Substitutions in a nanobody against a GIY-YIG domain-containing protein

The surface covered by the starting binder, a 121-residue nanobody, ran along one β-strand of a GIY-YIG domain-containing protein and extended to a helix and loop near the target's C-terminus. All structures and binding effects described here came from computation, and none was measured.

Target sequence: MKEKQNVTYILQCSDGTLYTGWTNNLEKRLERHNAGQGAKYTRGRGPVKLMYMEEHETRQEAMQREAWIKKLTRKEKEALIHGQASVIK

Starting binder: QVQLQESGGGLVQPGGSLRLSCAASGRTSDIFSVSWFRQAPGKEREFVAVANLLGGGTFYADSVQGRFTVSRDDAKNTVYLQMNSLKPEDTAVYYCAIRYRRRGPYSPDYWGQGTQVTVSS

This is the structural model for those sequences.
Amino acid sequence: MKEKQNVTYILQCSDGTLYTGWTNNLEKRLERHNAGQGAKYTRGRGPVKLMYMEEHETRQEAMQREAWIKKLTRKEKEALIHGQASVIK
Amino acid sequence: QVQLQESGGGLVQPGGSLRLSCAASGRTSDIFSVSWFRQAPGKEREFVAVANLLGGGTFYADSVQGRFTVSRDDAKNTVYLQMNSLKPEDTAVYYCAIRYRRRGPYSPDYWGQGTQVTVSS
Repeated sequence: MKEKQNVTYILQCSDGTLYTGWTNNLEKRLERHNAGQGAKYTRGRGPVKLMYMEEHETRQEAMQREAWIKKLTRKEKEALIHGQASVIK
Repeated sequence: QVQLQESGGGLVQPGGSLRLSCAASGRTSDIFSVSWFRQAPGKEREFVAVANLLGGGTFYADSVQGRFTVSRDDAKNTVYLQMNSLKPEDTAVYYCAIRYRRRGPYSPDYWGQGTQVTVSS
């Protein structure tokens, strides 16, 4: 059986802005964003591209991580996307 | 576990083009992203570009935006870096690196051995 996902992610919207979210099914969530049925913020800013993801064991971990990433500056989010951990505290 | 083989480096005149390849074998099914980094003599390794193999996102360093393009051939498990309008400052050893779908550290999980690119004026 397919196990439950708990994924924190970053999208790049069509206007270049970054959107952070979490989901229990990343593939379905990306489809909904690109179909205009995603988050309020991403409606009208499609198509979106997946820039970053992290898998977690629990929903709580994914949500906590989402909250943390939302506090990052644009430059810090870019460092996360690049894999440059040395620039993120 | 995974093996990464860069190729396509060489000597080119300013304004010229090269295409680098990063061929992956072994454990490839859960690779999330392939990144390109470069290191010039006496300098720290710096980010060049990243391709997300799930969902298609790409991101480029400012210094290469508009000149470099990443692309991929899934049948060959290969990611390419097309480098156009090359400048002497692009001279470096270019590395590909991969990140698996996992939580934790932000650094790439595995690095290739590198390929030399020299742009000679």

Residues were numbered sequentially along each chain, not by an antibody scheme. Target residues are labelled as such, and all others belong to the binder. Each mutant was compared with the template, meaning the best design up to that point, beginning with the starting binder.

1. R99N, in CDR3, presumably made the binder inferior to the template at binding the target. R99 had rested against target Y52 and hydrogen-bonded to the backbone of target M53. The much shorter asparagine may have been unable to span that distance, but the mutant could not be placed reliably on the target, so its contacts were unknown. R99 was kept.

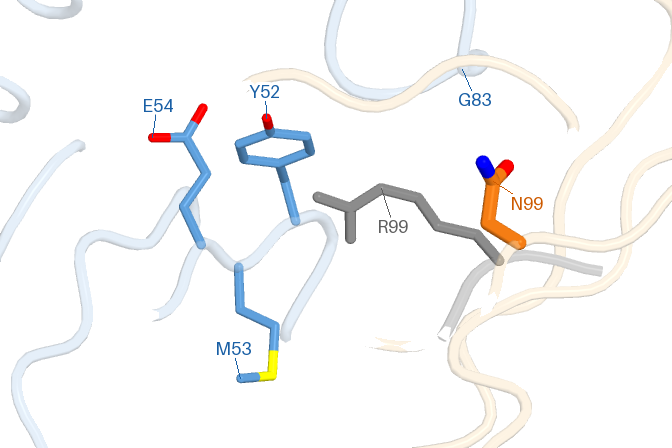
R99N beside target Y52, M53, E54 and G83, with the old side chain in gray, the new one in orange and target residues in blue. Here and below, any dashes link polar atoms that lie close in one sampled model; the description keeps to bonds found in a majority of the models.

2. Following F32Y in CDR1, the binder was predicted to bind about as strongly as before. F32 had lain across target L50, M51, Y52 and M53. Tyrosine, which adds a hydroxyl to the ring, contacted only target M53 and hydrogen-bonded to its backbone. N52 gained a bond to the backbone of target M51, while R99 lost its contacts with target Y52 and M53. Gains and losses apparently cancelled, and the template was unchanged.

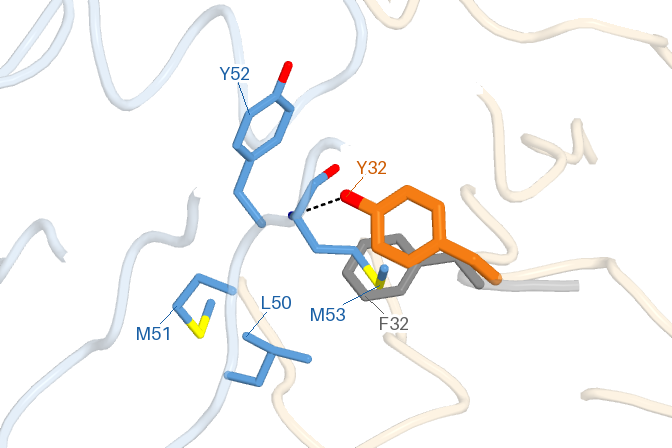
F32Y with target L50, M51, Y52 and M53.

3. The next substitution was R99F, and its modelled effect was a looser hold on the target. A phenyl ring could in principle stack against target Y52, but it has no donor to replace arginine's hydrogen bond to the target M53 backbone. No dependable binding geometry emerged to test that explanation, and the mutant was dropped.

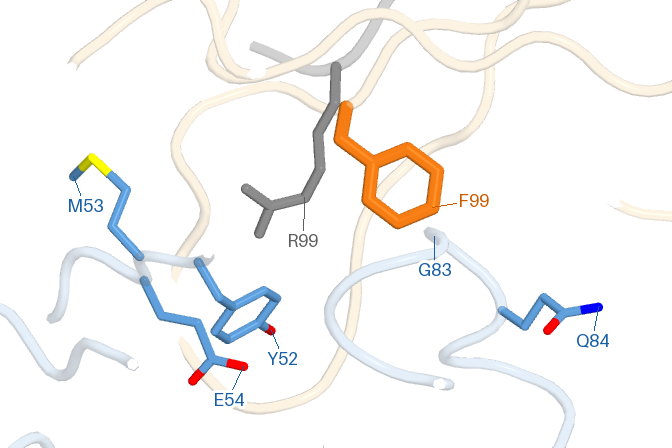
R99F with target Y52, M53, E54, G83 and Q84.

4. The R101L mutant, in CDR3, was predicted to bind the target worse. R101 had leaned against target M53, with the acidic target E55 nearby. Leucine might have suited the methionine, but it removed both reach and positive charge, either of which could have mattered. Its position on the target was uncertain, and R101 stayed.

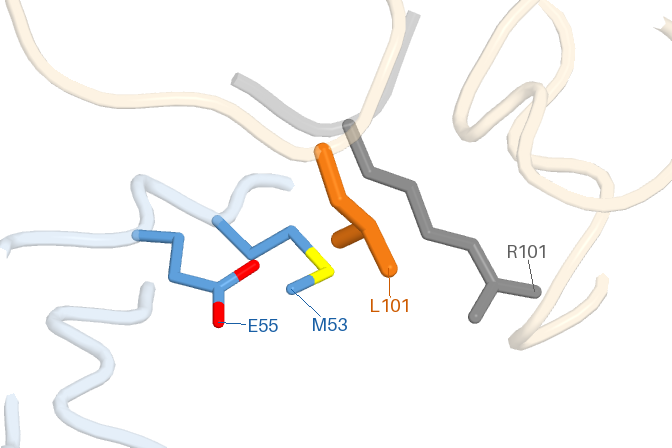
R101L with target M53 and E55.

5. After R99M, the binder likely bound more loosely, according to the model. Methionine preserved much of arginine's length and flexibility but lacked the charged tip that donates hydrogen bonds. Length alone therefore seemed insufficient to maintain the contacts with target Y52 and M53 in this template, although the mutant gave no trustworthy complex to inspect. It was set aside.

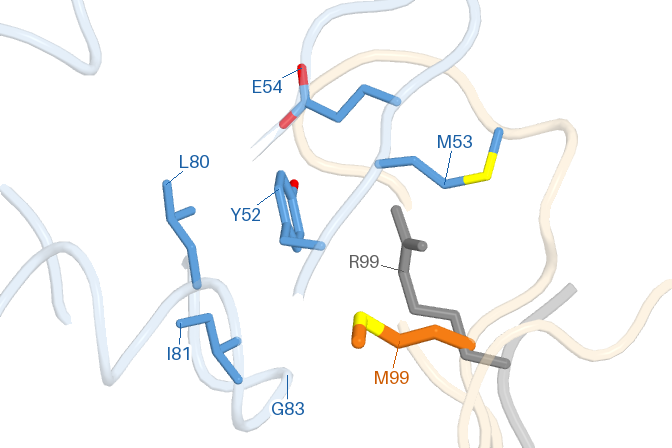
R99M with target Y52, M53, E54, L80, I81 and G83.

6. In our computational screen, R102L in CDR3 was predicted to weaken binding. R102 had only grazed target E55, and the leucine mutant could not be docked with any certainty. So slight a contact hardly explained the loss. One possibility was that the positive charge drew the loop toward the target's glutamates even without a close pairing. R102 was retained.

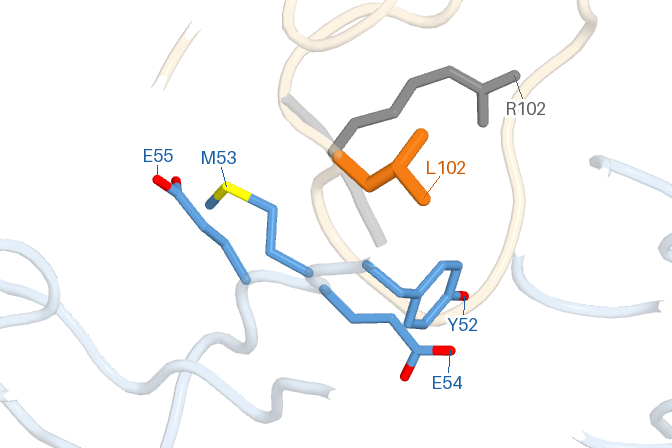
R102L with target Y52, M53, E54 and E55.

7. R99Y presumably left the binder inferior to the template in its grip on the target. Tyrosine offered both a ring for target Y52 and a hydrogen-bond donor, yet it too produced no well-defined complex and was discarded. In the starting loop, none of the four replacements had stood in for arginine, perhaps because its reach and charged tip were needed together.

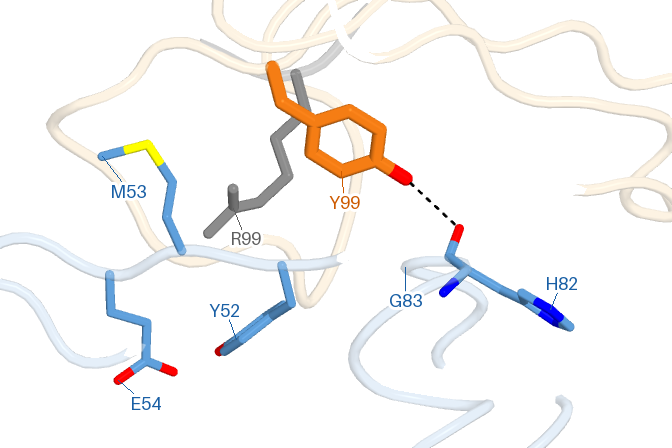
R99Y with target Y52, M53, E54, H82 and G83.

8. With L54P in CDR2, predicted binding was about as strong as before. Leucine had made a hydrophobic contact with target L50, whereas proline did not consistently reach the target. Elsewhere, N52 bonded to the backbone of target M51, G57 formed a backbone-to-backbone hydrogen bond with target L50, and R101 formed a salt bridge with target E55. These may have offset the lost packing. L54 remained in the template.

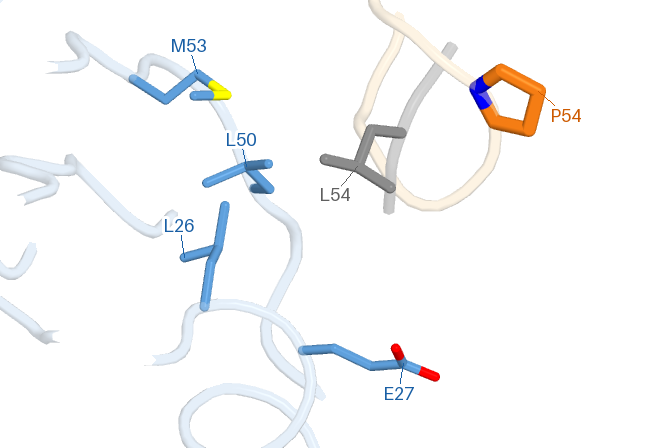
L54P with target L26, E27, L50 and M53.

9. I98P, near the start of CDR3, tightened the binder's modelled hold on the target. Neither isoleucine nor proline made a lasting target contact, so the effect was probably indirect: proline restricts the backbone and may have reoriented the loop. R101 gained a salt bridge with target E55, and Y106 came to rest against target I88. F32 lost contact with target L50, and R99 lost its bond to the target M53 backbone. This mutant became the template.

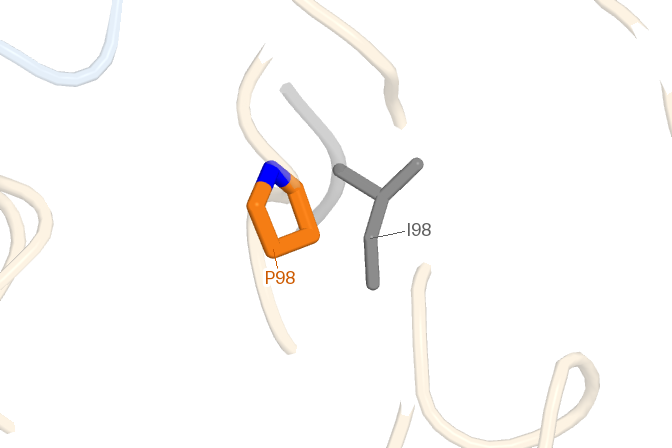
I98P, with no target residue close enough to be drawn.

10. The R99N mutant, now made on the P98 template, was predicted to bind the target far better. Here R99 had touched target Y52 and G83 and hydrogen-bonded to target Y52 and the backbone of target L80. Asparagine only brushed target H82 and G83, but the binder settled into a different position, in which R102 gained a salt bridge with target E55 and Y106 left target I88. The shorter side chain may have allowed that rearrangement. Since the same substitution had been unfavorable in mutant 1, its benefit appeared to depend on P98. It was carried forward.

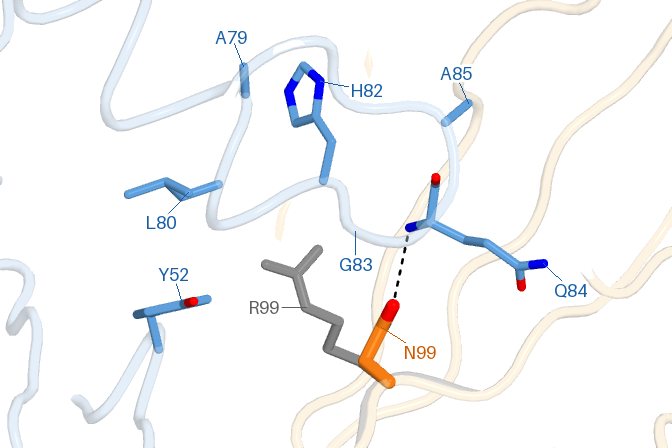
R99N with target Y52, L80, H82, G83 and Q84.

11. After N99W, the binder was expected to bind far more loosely. N99 had sat lightly against target H82 and G83, and the tryptophan mutant found no convincing placement. The large indole may not have fitted where the repositioned loop approached the target backbone, consistent with the advantage of asparagine over arginine in the P98 background. N99 was kept.

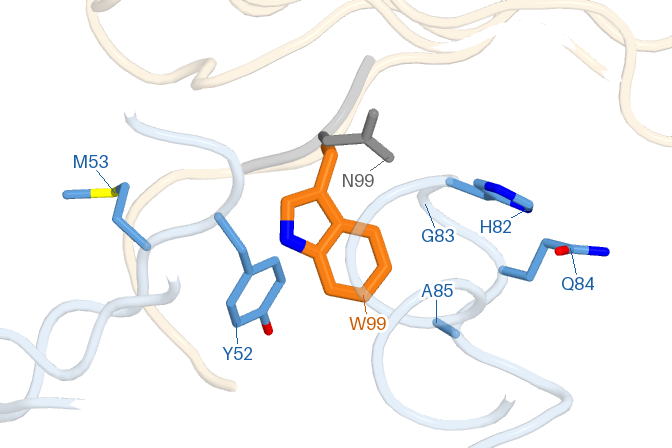
N99W with target Y52, H82, G83, Q84 and A85.

12. Y110Q, at the end of CDR3, was predicted to leave binding essentially unchanged. Neither tyrosine nor glutamine engaged the target persistently in this comparison, which suggested that the aromatic ring contributed little to the interface. The template retained Y110.

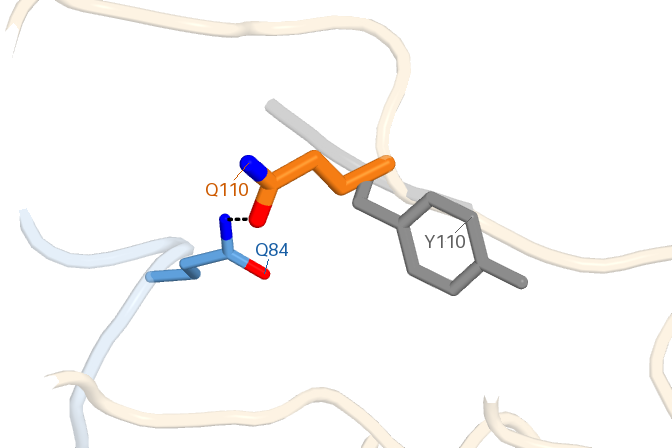
Y110Q with target Q84.

13. F32Y, retried on the template carrying P98 and N99, presumably made the binder superior at binding the target. Both rings lay against target Y52 and M53, and no new hydrogen bond appeared, so the contacts did not explain the gain. The same substitution had been neutral in mutant 2, suggesting that its value depended on the altered CDR3. Y32 entered the template.

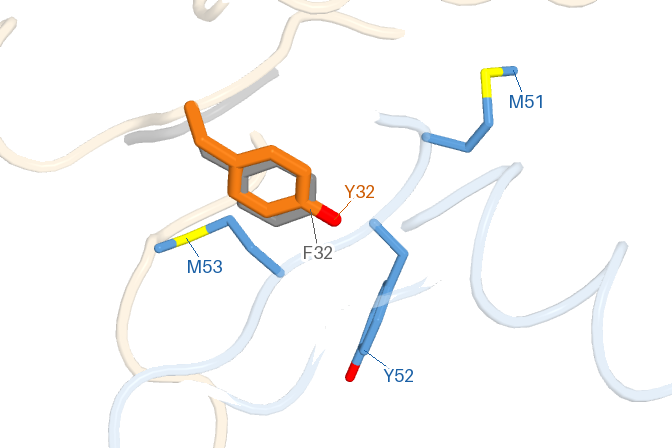
F32Y with target M51, Y52 and M53.

14. Following S35G in CDR1, the binder was predicted to bind far more weakly. The serine had hydrogen-bonded to the backbone of target H82, and glycine, having no side chain, made no sustained contact. N99 also lost a hydrogen bond that it had been making to the backbone of target Q84. The small hydroxyl thus seemed to help secure this whole stretch of the target, though glycine's extra flexibility could also have contributed. S35 stayed.

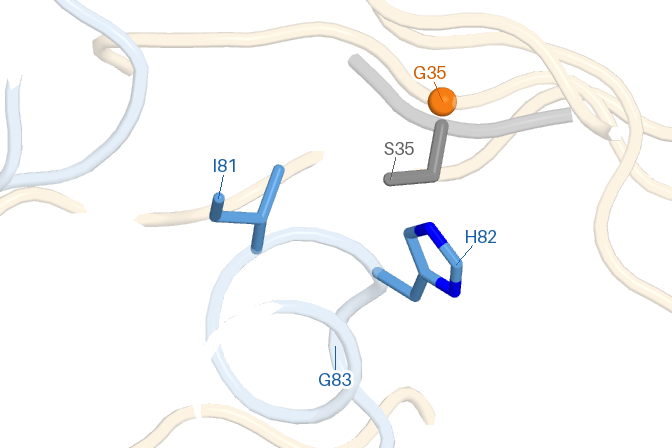
S35G with target I81, H82 and G83.

15. P98N came next, and the computed hold on the target was much looser. Proline had made only glancing contact with target Q84. Asparagine lost this, and the neighboring A97 also parted from target Q84. Together with mutant 9, this pointed to a role for proline in shaping the base of CDR3 that neither isoleucine nor asparagine supplied. P98 was retained.

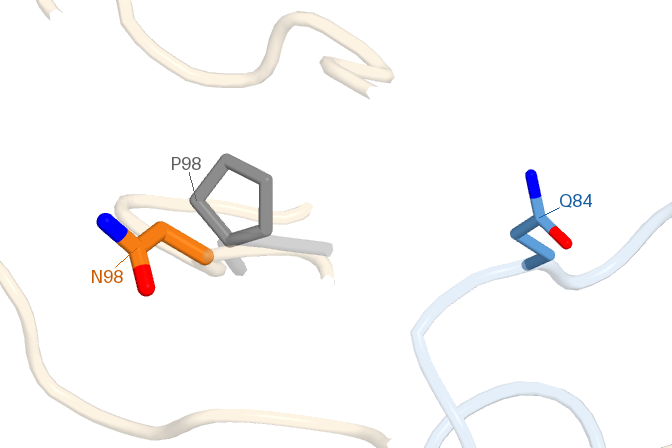
P98N with target Q84.

16. The N52T mutant, in CDR2, was predicted to bind the target better. Asparagine had touched target L50 and hydrogen-bonded to its backbone. Threonine preserved both interactions and added contact with target M51, while G55 and G57 gained backbone-to-backbone hydrogen bonds with target L50. Its compact, branched side chain, bearing a hydroxyl and a methyl, plausibly suited a strand with exposed backbone between hydrophobic residues and let CDR2 sit closer. This mutant became the template.

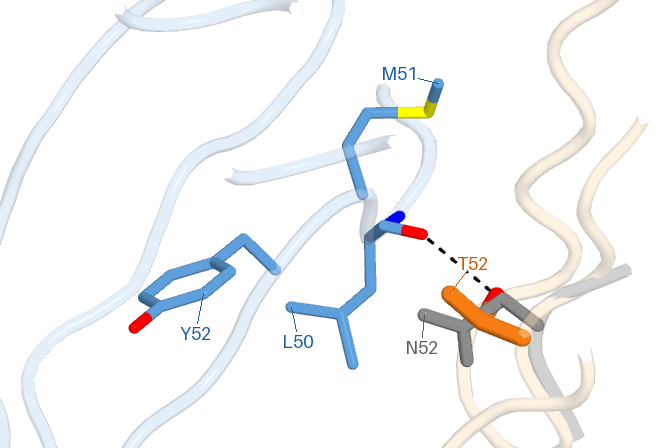
N52T with target L50, M51 and Y52.

17. After L54F, the binder likely bound much as before in the model. In this template, leucine had nestled against target L26, E27, L30 and L50. Phenylalanine kept target L26 and L50 and reached target M53, but gave up target E27 and L30, while T52 lost its packing against target L50. The larger ring seemed merely to redistribute contacts. With proline also tolerated earlier, this position appeared permissive, and L54 was left in place.

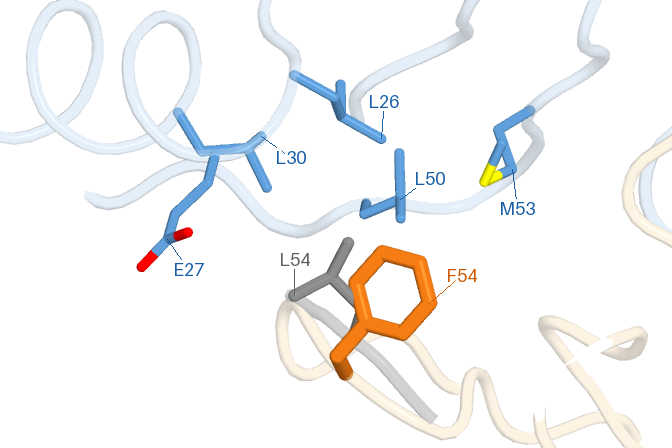
L54F with target L26, E27, L30, L50 and M53.

18. In the screen, Y100R in CDR3 was predicted to have no clear effect on binding. Tyrosine had not engaged the target, and arginine only skimmed target M53, forming no salt bridge. D109 gained contact with target Q84, but G55 and G57 lost their backbone bonds to target L50. Extra positive charge evidently brought no net benefit at this position, and the mutant was not adopted.

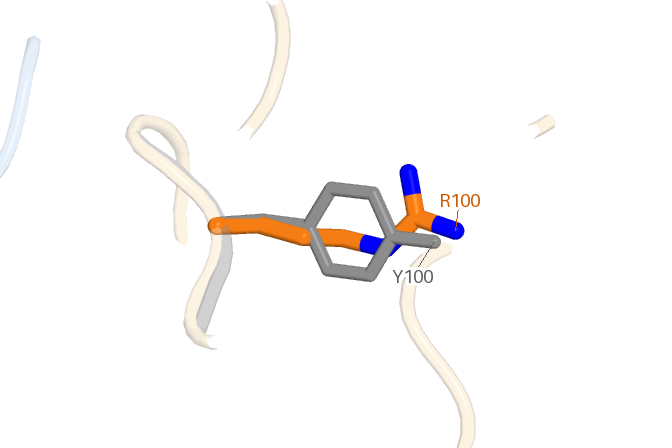
Y100R, with no target residue near enough to be shown.

19. G55D, in CDR2, presumably left the binder on par with the template in binding. Glycine had made a backbone-to-backbone hydrogen bond with target L50. Aspartate lay against target K49 and L50, bonding to the backbone of the leucine and, through its own backbone, to the lysine. It formed no salt bridge with that lysine, however, and G57 lost its bond to target L50. The exchange appeared even, so G55 was kept.

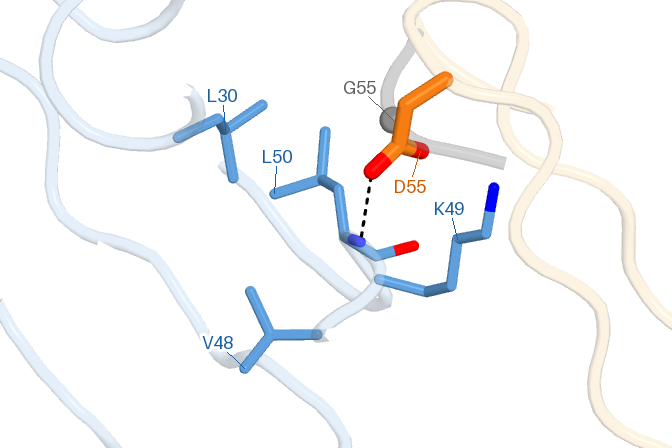
G55D with target L30, V48, K49 and L50.

The best design overall was mutant 16, which combined F32Y, N52T, I98P and R99N. It was predicted to bind far better than the starting binder, and its interface was modelled with confidence.

Final binder: QVQLQESGGGLVQPGGSLRLSCAASGRTSDIYSVSWFRQAPGKEREFVAVATLLGGGTFYADSVQGRFTVSRDDAKNTVYLQMNSLKPEDTAVYYCAPNYRRRGPYSPDYWGQGTQVTVSS

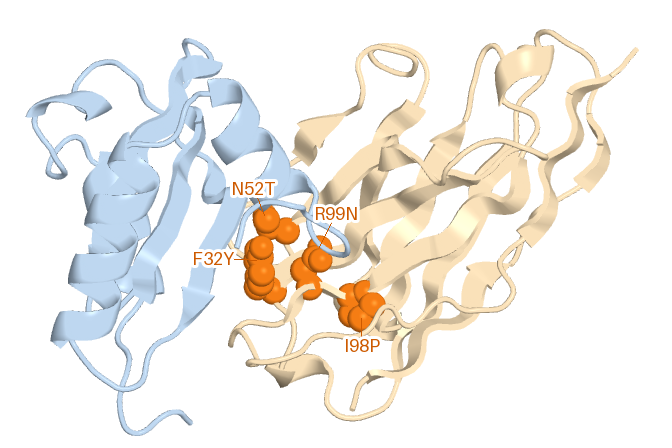
The whole final complex, with the target in pale blue, the binder in pale orange and the side chains that differ from the start as orange spheres.

Along the target strand from L50 to M53, the predictions favored packing combined with backbone hydrogen bonds. Tyrosine at binder position 32 covered target Y52 and M53, while threonine at 52, helped by the backbones of G55 and G57, held target L50. Positions 54, 55, 100 and 110 tolerated the alternatives tried without gaining from them.

At the target's C-terminal helix and loop, the predictions favored small polar side chains able to reach the backbone: serine at 35 for target H82 and asparagine at 99 for target Q84. Asparagine was favored only with proline at 98. Around them, F47 and F59 lay against target H82, and A97 and W111 against target Q84, although these residues were never varied.

At the target's acidic patch, the modelled interface favored arginines. R101 and R102 formed salt bridges with target E55, and R102 also with target E57. The untested R103 paired with target E54 but lay close to the like charge of target R65. The predictions argued against leucine at 101 or 102, aromatic residues or methionine at 99, removing the hydroxyl-bearing side chain at 35, and giving up the proline at 98.